Mutating a minibinder against a dockerin domain-containing protein

The target, a dockerin domain-containing protein from Clostridiales bacterium 43-6, possibly one domain of it: MGTGCVIKIKQNGSPKEQYTVIVYGDVDGDGTISVLDLISIKRHLLKQTLLTGNSYISANVDREANGSVNVIDLLKVKKHLLKMIQIRQN

The starting design, a 90-residue minibinder: QEIAELDGNFYLEFYNPTKEPIIERLRIERRGGERRVTIVSASRARRAEKEYERIARERGRRRVDVFPVEVIKNGKLLHRGRLVVVEREQ

Co-folded model of the target and the binder:
Amino acid sequence: MGTGCVIKIKQNGSPKEQYTVIVYGDVDGDGTISVLDLISIKRHLLKQTLLTGNSYISANVDREANGSVNVIDLLKVKKHLLKMIQIRQN
Amino acid sequence: QEIAELDGNFYLEFYNPTKEPIIERLRIERRGGERRVTIVSASRARRAEKEYERIARERGRRRVDVFPVEVIKNGKLLHRGRLVVVEREQ
């Protein structure tokens, strides 16, 4: 289960609420943080393919209050892939 | 009231053909009126069930609430399961 999945909560057999899943660093939504996610952030920063919606939220792994997807997010994903850090999900 | 108003850890249990549930620990938060779910960790089977019971006892509850759920991606059903909500860990 990865970024972009929708969890539909049912009550009495009917939909009641839904939530969108965000896995920080899992930009393509396959449930893992991989080199493909690093490439997606890089393409965003180079303005080649801009991230939007849930993919953008997921790419903002630094999560500063007013933060945007920037080079720090790219670095954190790279460090995660090198096993230097784990991207926090909380 | 709403699940999104609970701050803490939530467990999503998937029904799968192996008869062992896949348990994902979720954080639900509301940001700017949007509901988001972050996957914090994943675990399997019997240990995760004991974790439910331990958390419930520590909070003075056996279990908080159990909701049937569907997990959807790209308009397609991926899994059915249940969302087990426990009170926030301190």
């Amino acid at each position: 289960m990865g970024t972009g999945c929708v969890i539909k909560i049912k009550q009495n057999g009917s939909p009641k609420e839904q939530y969108t899943v965000i896995v920080y660093g899992d930009v393509d939504g396959d449930g893992t943080i991989s080199v493909l996610d690093l490439i997606s952030i890089k393409r965003h920063l180079l303005k080649q393919t801009l991230l939007t919606g849930n993919s953008y939220i997921s790419a903002n792994v630094d999560r500063e209050a007013n933060g945007s997807v920037n080079v720090i997010d790219l670095l954190k994903v790279k460090k995660h892939l090198l096993k230097m850090i784990q991207i926090r999900q909380n | 009231q709403e699940i999104a108003e609970l701050d803490g850890n939530f467990y999503l249990e998937f029904y799968n053909p192996t008869k062992e549930p896949i348990i994902e620990r979720l954080r639900i938060e509301r940001r700017g009126g949007e509901r988001r779910v972050t996957i914090v960790s994943a675990s399997r089977a019997r240990r995760a069930e004991k974790e439910y019971e331990r958390i419930a006892r520590e909070r003075g509850r056996r279990r908080v609430d159990v909701f049937p759920v569907e997990v959807i991606k790209n308009g397609k059903l991926l899994h059915r399961g249940r969302l087990v909500v426990v009170e926030r860990e301190q």

The site centres on two target strands. The binder's fourth strand forms backbone hydrogen bonds with Val6, Lys8 and Lys10 on one, and its third with Thr20 and Ile22 on the other. Binder side chains cover a largely hydrophobic surface that includes the target's Met1, Ile7, Ile9, Tyr19 and Val21.

All structures and binding changes here are computed predictions, not experimental observations. Each round is compared with the baseline, the best design so far, which is initially the starting design.

Scoring I39T/E70Q in round 1 suggests much poorer binding, and the variant cannot be placed reliably on the target. The binder's Ile39 normally packs against the target's Met1, Val21 and Val23, while its Glu70 forms a salt bridge with Lys10. Threonine brings polarity to a greasy patch and glutamine removes a charge, so either could be responsible.

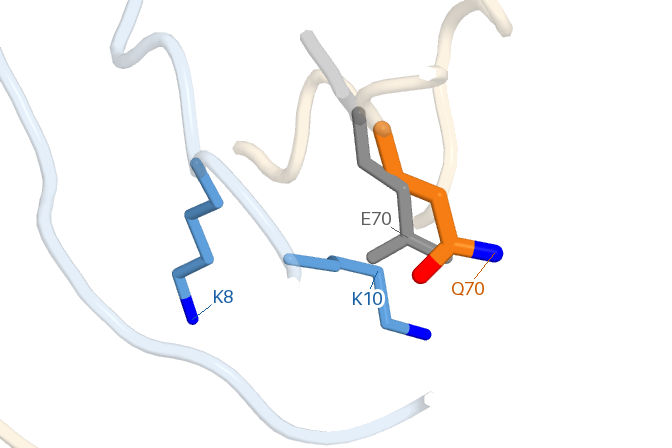
E70Q, overlaid on the baseline pose near target Lys8 and Lys10, with the old side chain gray, the new one orange and target residues blue. In every panel, a dashed line is a polar contact in that particular model; the text counts only contacts that most of the models share.

Should V69L be made in round 2, recognition of the target is predicted to continue essentially unaltered. Leucine rests on the target's Ile7 and Ile9 just as valine does, so the extra carbon seems to fit without adding anything. The baseline keeps valine.

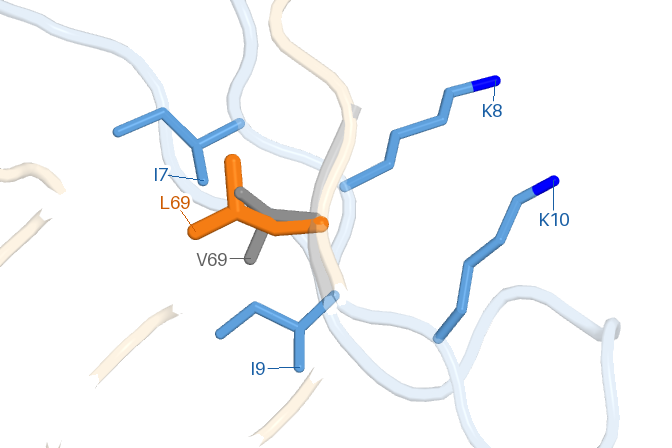
V69L beside target Ile7, Lys8, Ile9 and Lys10.

With V69E in round 3, predicted binding goes down, and no dependable pose emerges. The same two target isoleucines would now face a carboxylate, which is costly to withdraw from water. Together with leucine, this suggests that position 69 needs to be hydrophobic.

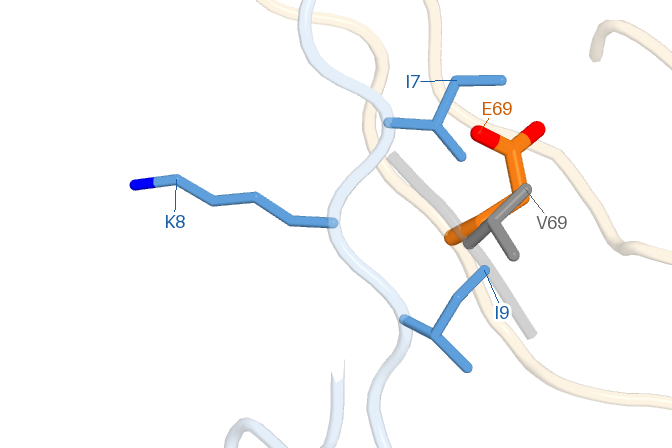
V69E beside target Ile7, Lys8 and Ile9.

Scoring E70Y/L78I in round 4 points to poorer binding, with the pose uncertain. Tyrosine cannot replace the binder's salt bridge to the target's Lys10, whereas Leu78 only grazes the target's Cys5. The lost charge is the likelier cause, though the pair does not prove it.

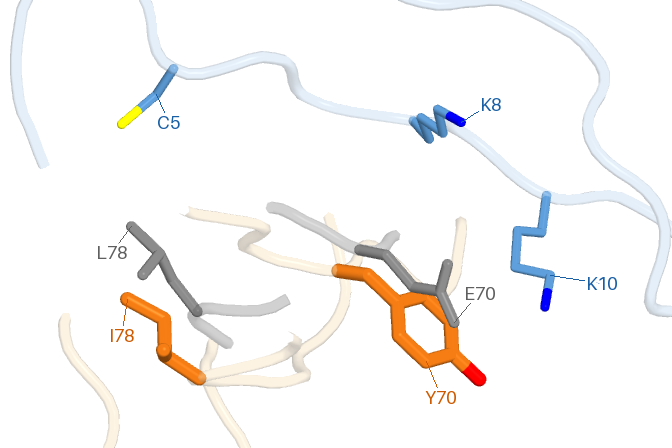
E70Y/L78I, overlaid on the baseline pose near target Cys5, Lys8 and Lys10.

Should L26E/I39V be made in round 5, recognition is expected to deteriorate. The binder's Leu26 lies at the fringe of the target's Met1 and Ile7, an unpromising place for a charge, and valine shortens Ile39's reach toward Met1, Val21 and Val23. There is no reliable pose, and the two effects cannot be separated.

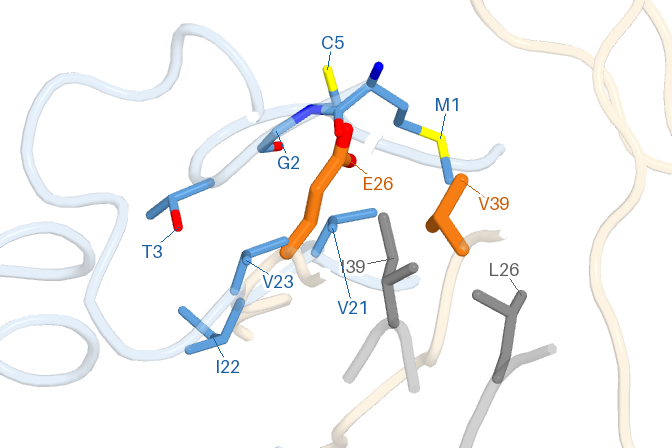
L26E/I39V, overlaid on the baseline pose near target Met1, Val21 and Val23.

With R36L in round 6, modelled binding stays put. Leucine lies against the target's Ile22 and Ile57 as arginine does, implying that this contact needs only a hydrocarbon stretch. The binder's Glu29 and Arg31 gain hydrogen bonds to the target's Tyr24, but without net benefit, and the mutation is dropped.

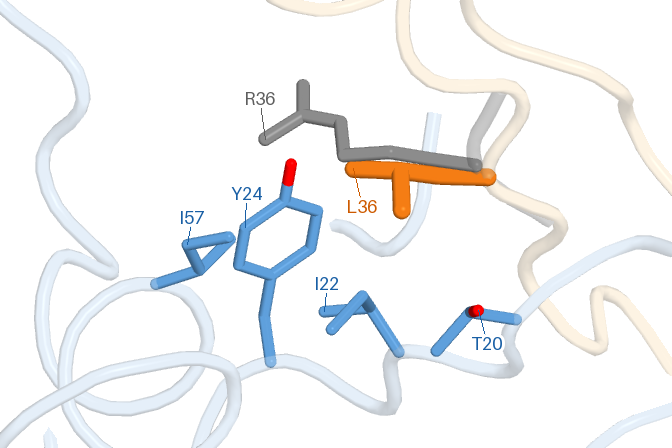
R36L beside target Thr20, Ile22, Tyr24 and Ile57.

Scoring F67W in round 7 suggests unchanged binding. Either aromatic ring covers the target's Ile9, and the binder's Thr38 picks up a contact with Ile22. The larger ring apparently has room but little more to do, so phenylalanine stays.

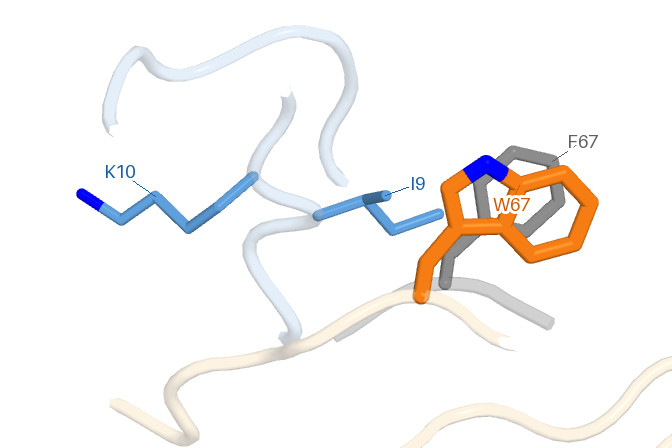
F67W beside target Ile9 and Lys10.

Should I3V/K73E be made in round 8, recognition is predicted to deteriorate sharply, leaving no trustworthy pose. The binder's Ile3 touches the target's Ile9, while Lys73 lies against Cys5 and hydrogen-bonds to the backbone of Gly29. Acidic Asp28 and Asp30 flank that glycine and could repel a glutamate, although the shortened residue 3 may also contribute.

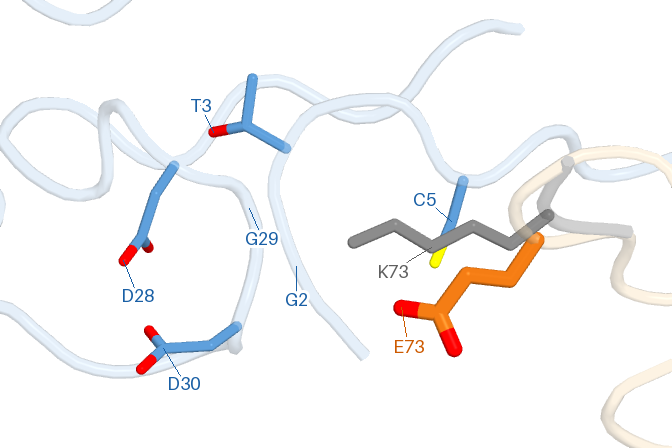
K73E near target Cys5, Asp28, Gly29 and Asp30.

With E70I in round 9, predicted binding falls steeply and the pose is again unresolved. This time position 70 changes alone. Isoleucine generally suits strands and retains the backbone groups that pair with the target's Lys8, so the probable loss is the glutamate side chain's attraction to Lys10.

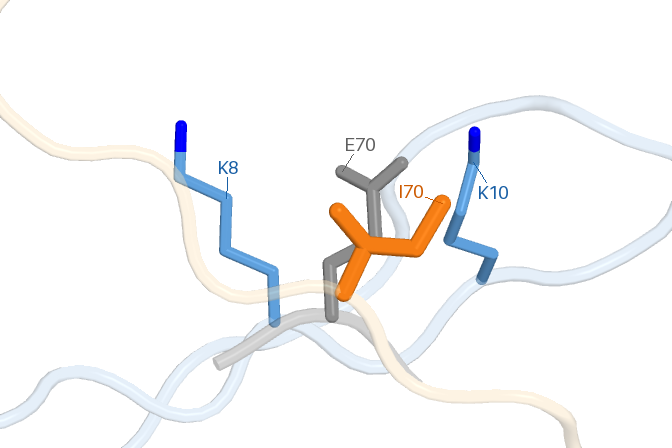
E70I, overlaid on the baseline pose near target Lys8 and Lys10.

Scoring R27V/E70A in round 10 indicates much poorer binding, without a convincing pose. The binder's Arg27 only brushes the target's Asn90, while alanine again removes the partner of Lys10. Arg27 may play a part, but all four uncharged replacements for Glu70 have appeared in losing designs, whatever their size.

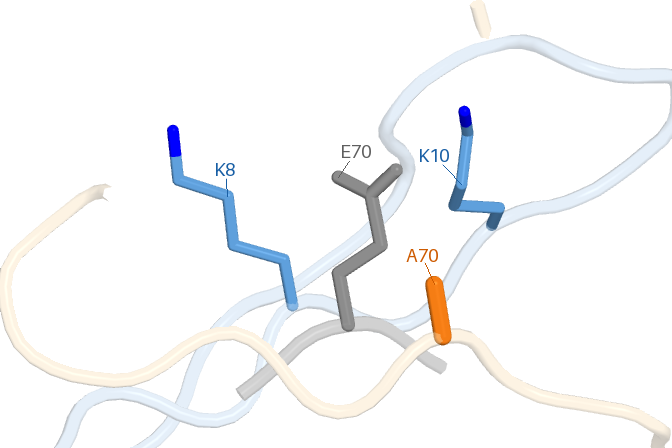
E70A, overlaid on the baseline pose near target Lys8 and Lys10.

Should L12V/V71G be made in round 11, recognition is expected to weaken, and the model cannot settle on a pose. The binder's Leu12 covers the target's Met1 and Ile7, and Val71 covers Met1 and Cys5. Both mutations take away hydrophobic bulk, and glycine may also loosen the strand, so the blame cannot be assigned.

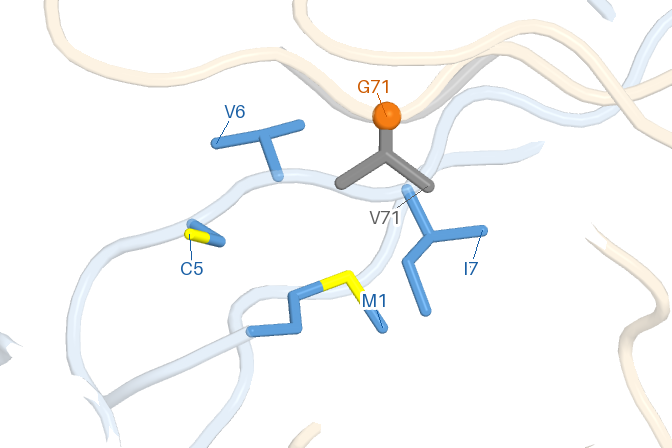
V71G near target Met1, Cys5, Val6 and Ile7.

With F14Y in round 12, predicted binding goes up greatly, and this becomes the baseline. The ring still rests on the target's Met1, with no hydrogen bond to the target evident for its new hydroxyl. Elsewhere, the binder's Ile3 gains packing and a backbone hydrogen bond with Glu17, and Thr38 meets Ile22. The binder may be seated slightly better, but the local contacts do not explain so large a gain.

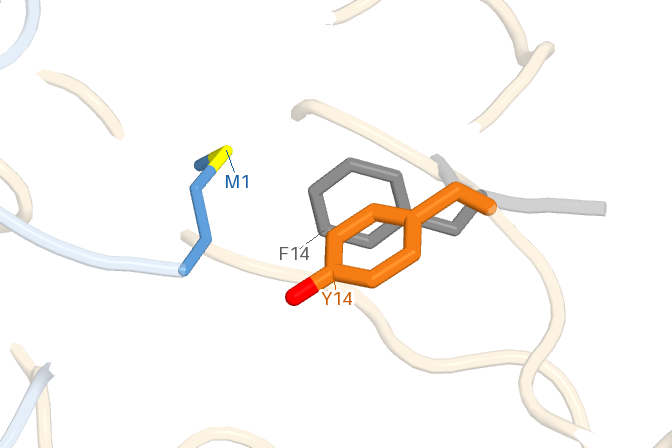
F14Y beside target Met1.

Scoring V40L in round 13 suggests much poorer binding. The binder's Val40 scarcely reaches the target's Gln89, whereas leucine presses on both Gln89 and Asn90. Meanwhile Ile3 loses its hold on Glu17. Extra bulk against the target's polar tail may shift the binder, so that a contact gained here costs others elsewhere.

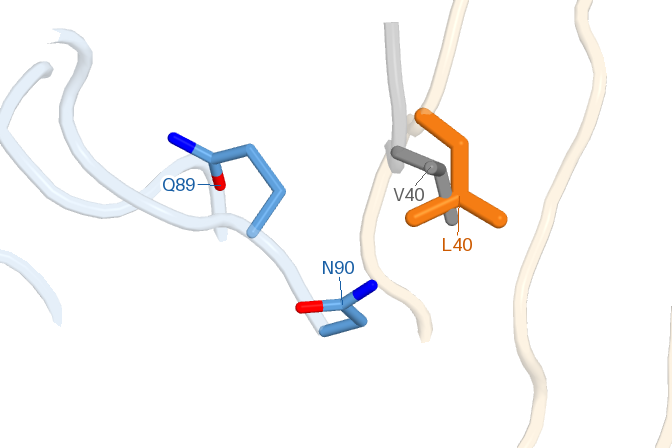
V40L beside target Gln89 and Asn90.

Should R44E/I72Y be made in round 14, recognition is predicted to deteriorate. Binder residue 44 has no lasting target contact in either form, and Tyr72 retains isoleucine's backbone bond to Val6 and packing on Lys8. Arg35 gains a salt bridge to the target's Glu17, but Ile3 loses its backbone bond there and Ala4 lets go of Tyr19. Those distant losses may matter, though neither mutation obviously explains them.

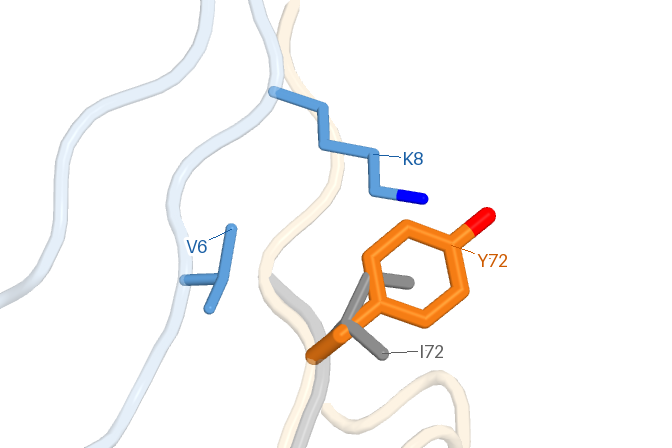
I72Y beside target Val6 and Lys8.

With E2D in round 15, modelled binding goes down. In this baseline the binder's Glu2 makes only glancing contact with the target's Glu17, but aspartate puts its negative charge close by. Ala4 also loses its backbone bond and packing with Tyr19. In this setting, repulsion may unsettle the binder's opening loop.

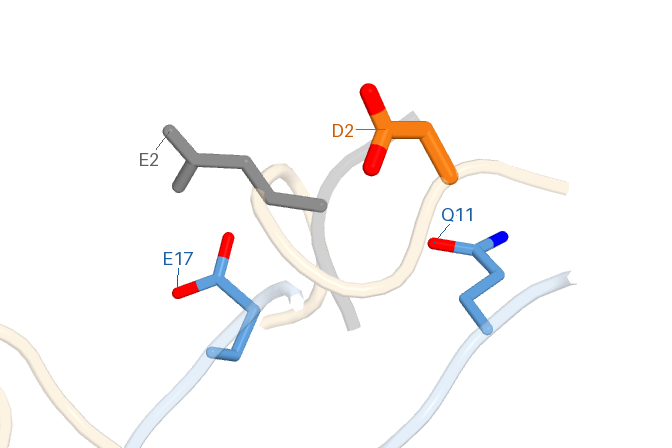
E2D near target Gln11 and Glu17.

Scoring L78W in round 16 suggests little change in binding. Leucine's faint contact with the target's Cys5 gives way to tryptophan lying on Met1, while the binder's Lys73 loses its hydrogen bond to Gly29. Gain and loss may cancel, and the baseline stands.

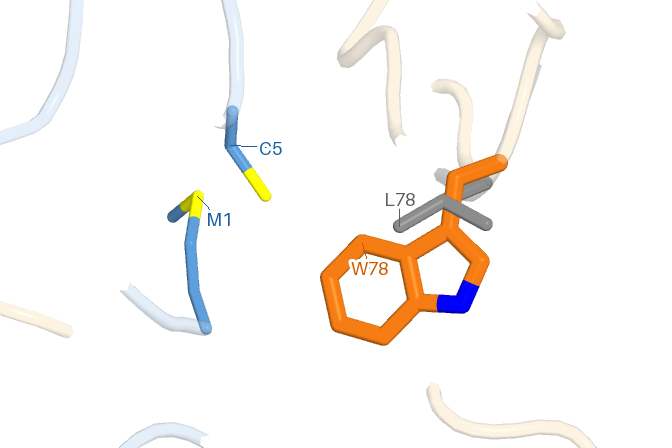
L78W beside target Met1 and Cys5.

Should V37A/T38I be made in round 17, recognition is predicted to improve, and both mutations enter the baseline. Alanine gives up valine's packing on the target's Tyr19 and Val21 but keeps the backbone bonds to Thr20 and Ile22. Isoleucine keeps threonine's contacts with Ile22 and Tyr24 and trades a hydrogen bond to the Gln89 backbone for packing on that residue. The binder also gains backbone bonds from Ile39 to Ile22 and from Ala4 to Glu17, and its Glu24 meets Met1. The strands may now pair more snugly, but neither mutation can be credited alone.

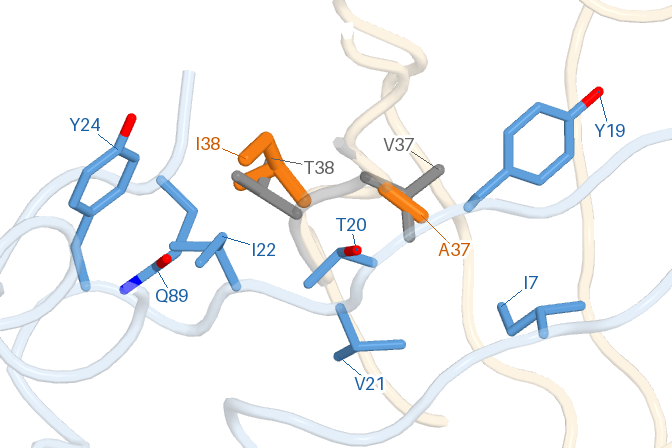
V37A/T38I among target Tyr19, Thr20, Val21, Ile22, Tyr24 and Gln89.

With E2D/I72Y in round 18, predicted binding stays about level, so neither is kept. Tyr72 preserves the contacts with the target's Val6 and Lys8, although Ile3 slips off Lys16 and Ala4 loses its bond to Glu17. In this baseline Glu2 already sits near the charge of Glu17, which may be why aspartate now makes little difference.

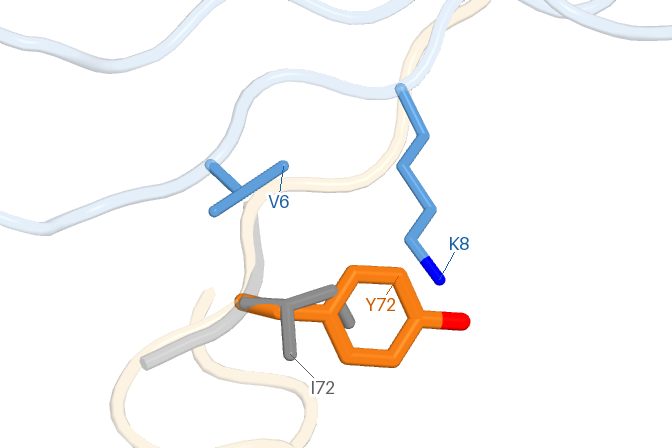
I72Y beside target Val6 and Lys8.

Scoring I72Y alone in round 19 suggests unchanged binding, and isoleucine stays. The backbone bond to the target's Val6 persists, and either side chain can lie along Lys8. This hints that R44E drove the decline in round 14, though the baseline has changed since.

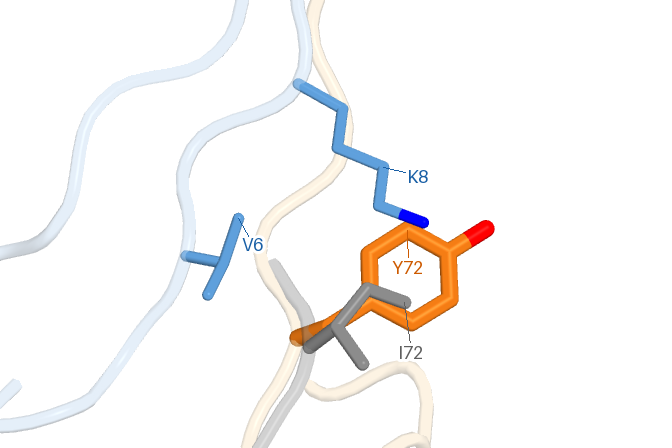
I72Y beside target Val6 and Lys8.

The best design overall carries F14Y/V37A/T38I. It has a confidently modelled interface and is predicted to bind far better than the starting design.

Its sequence: QEIAELDGNFYLEYYNPTKEPIIERLRIERRGGERRAIIVSASRARRAEKEYERIARERGRRRVDVFPVEVIKNGKLLHRGRLVVVEREQ

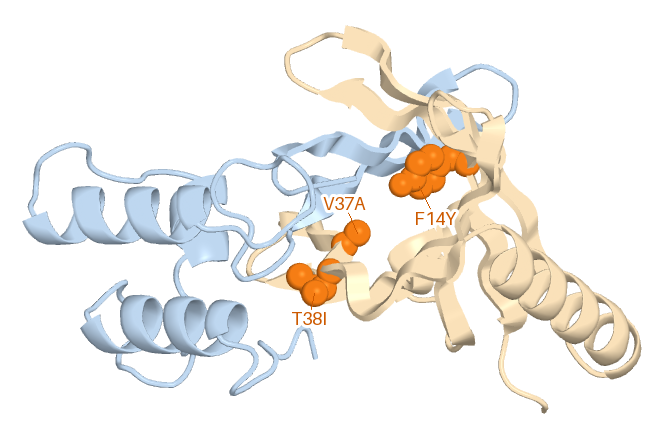
The final complex, with the target pale blue, the binder pale orange and side chains that differ from the start as orange spheres.

The predictions favor a binder that pairs with both target strands: binder residues 68, 70 and 72 with Lys10, Lys8 and Val6, and residues 35, 37 and 39 with Thr20 and Ile22. Backbone bonds from residues 3 and 4 to Glu17 and Tyr19 add a further hold, and several declines coincide with losing some of them.

Among binder side chains, the predictions favor glutamate at 70 facing the target's Lys10, tyrosine at 14 over Met1, a hydrophobic residue at 69 over Ile7 and Ile9, and alanine at 37 together with isoleucine at 38. They also support keeping Leu12, Ile39 and Val71 on the hydrophobic surface and Lys73 by the acidic loop, though these were changed only in pairs. Positions 36, 67, 72 and 78 accept the hydrophobic or aromatic alternatives tried, without gain. The changes to avoid are removing the charge at 70, putting an acid at 69 or probably 73, and enlarging residue 40 against the target's tail.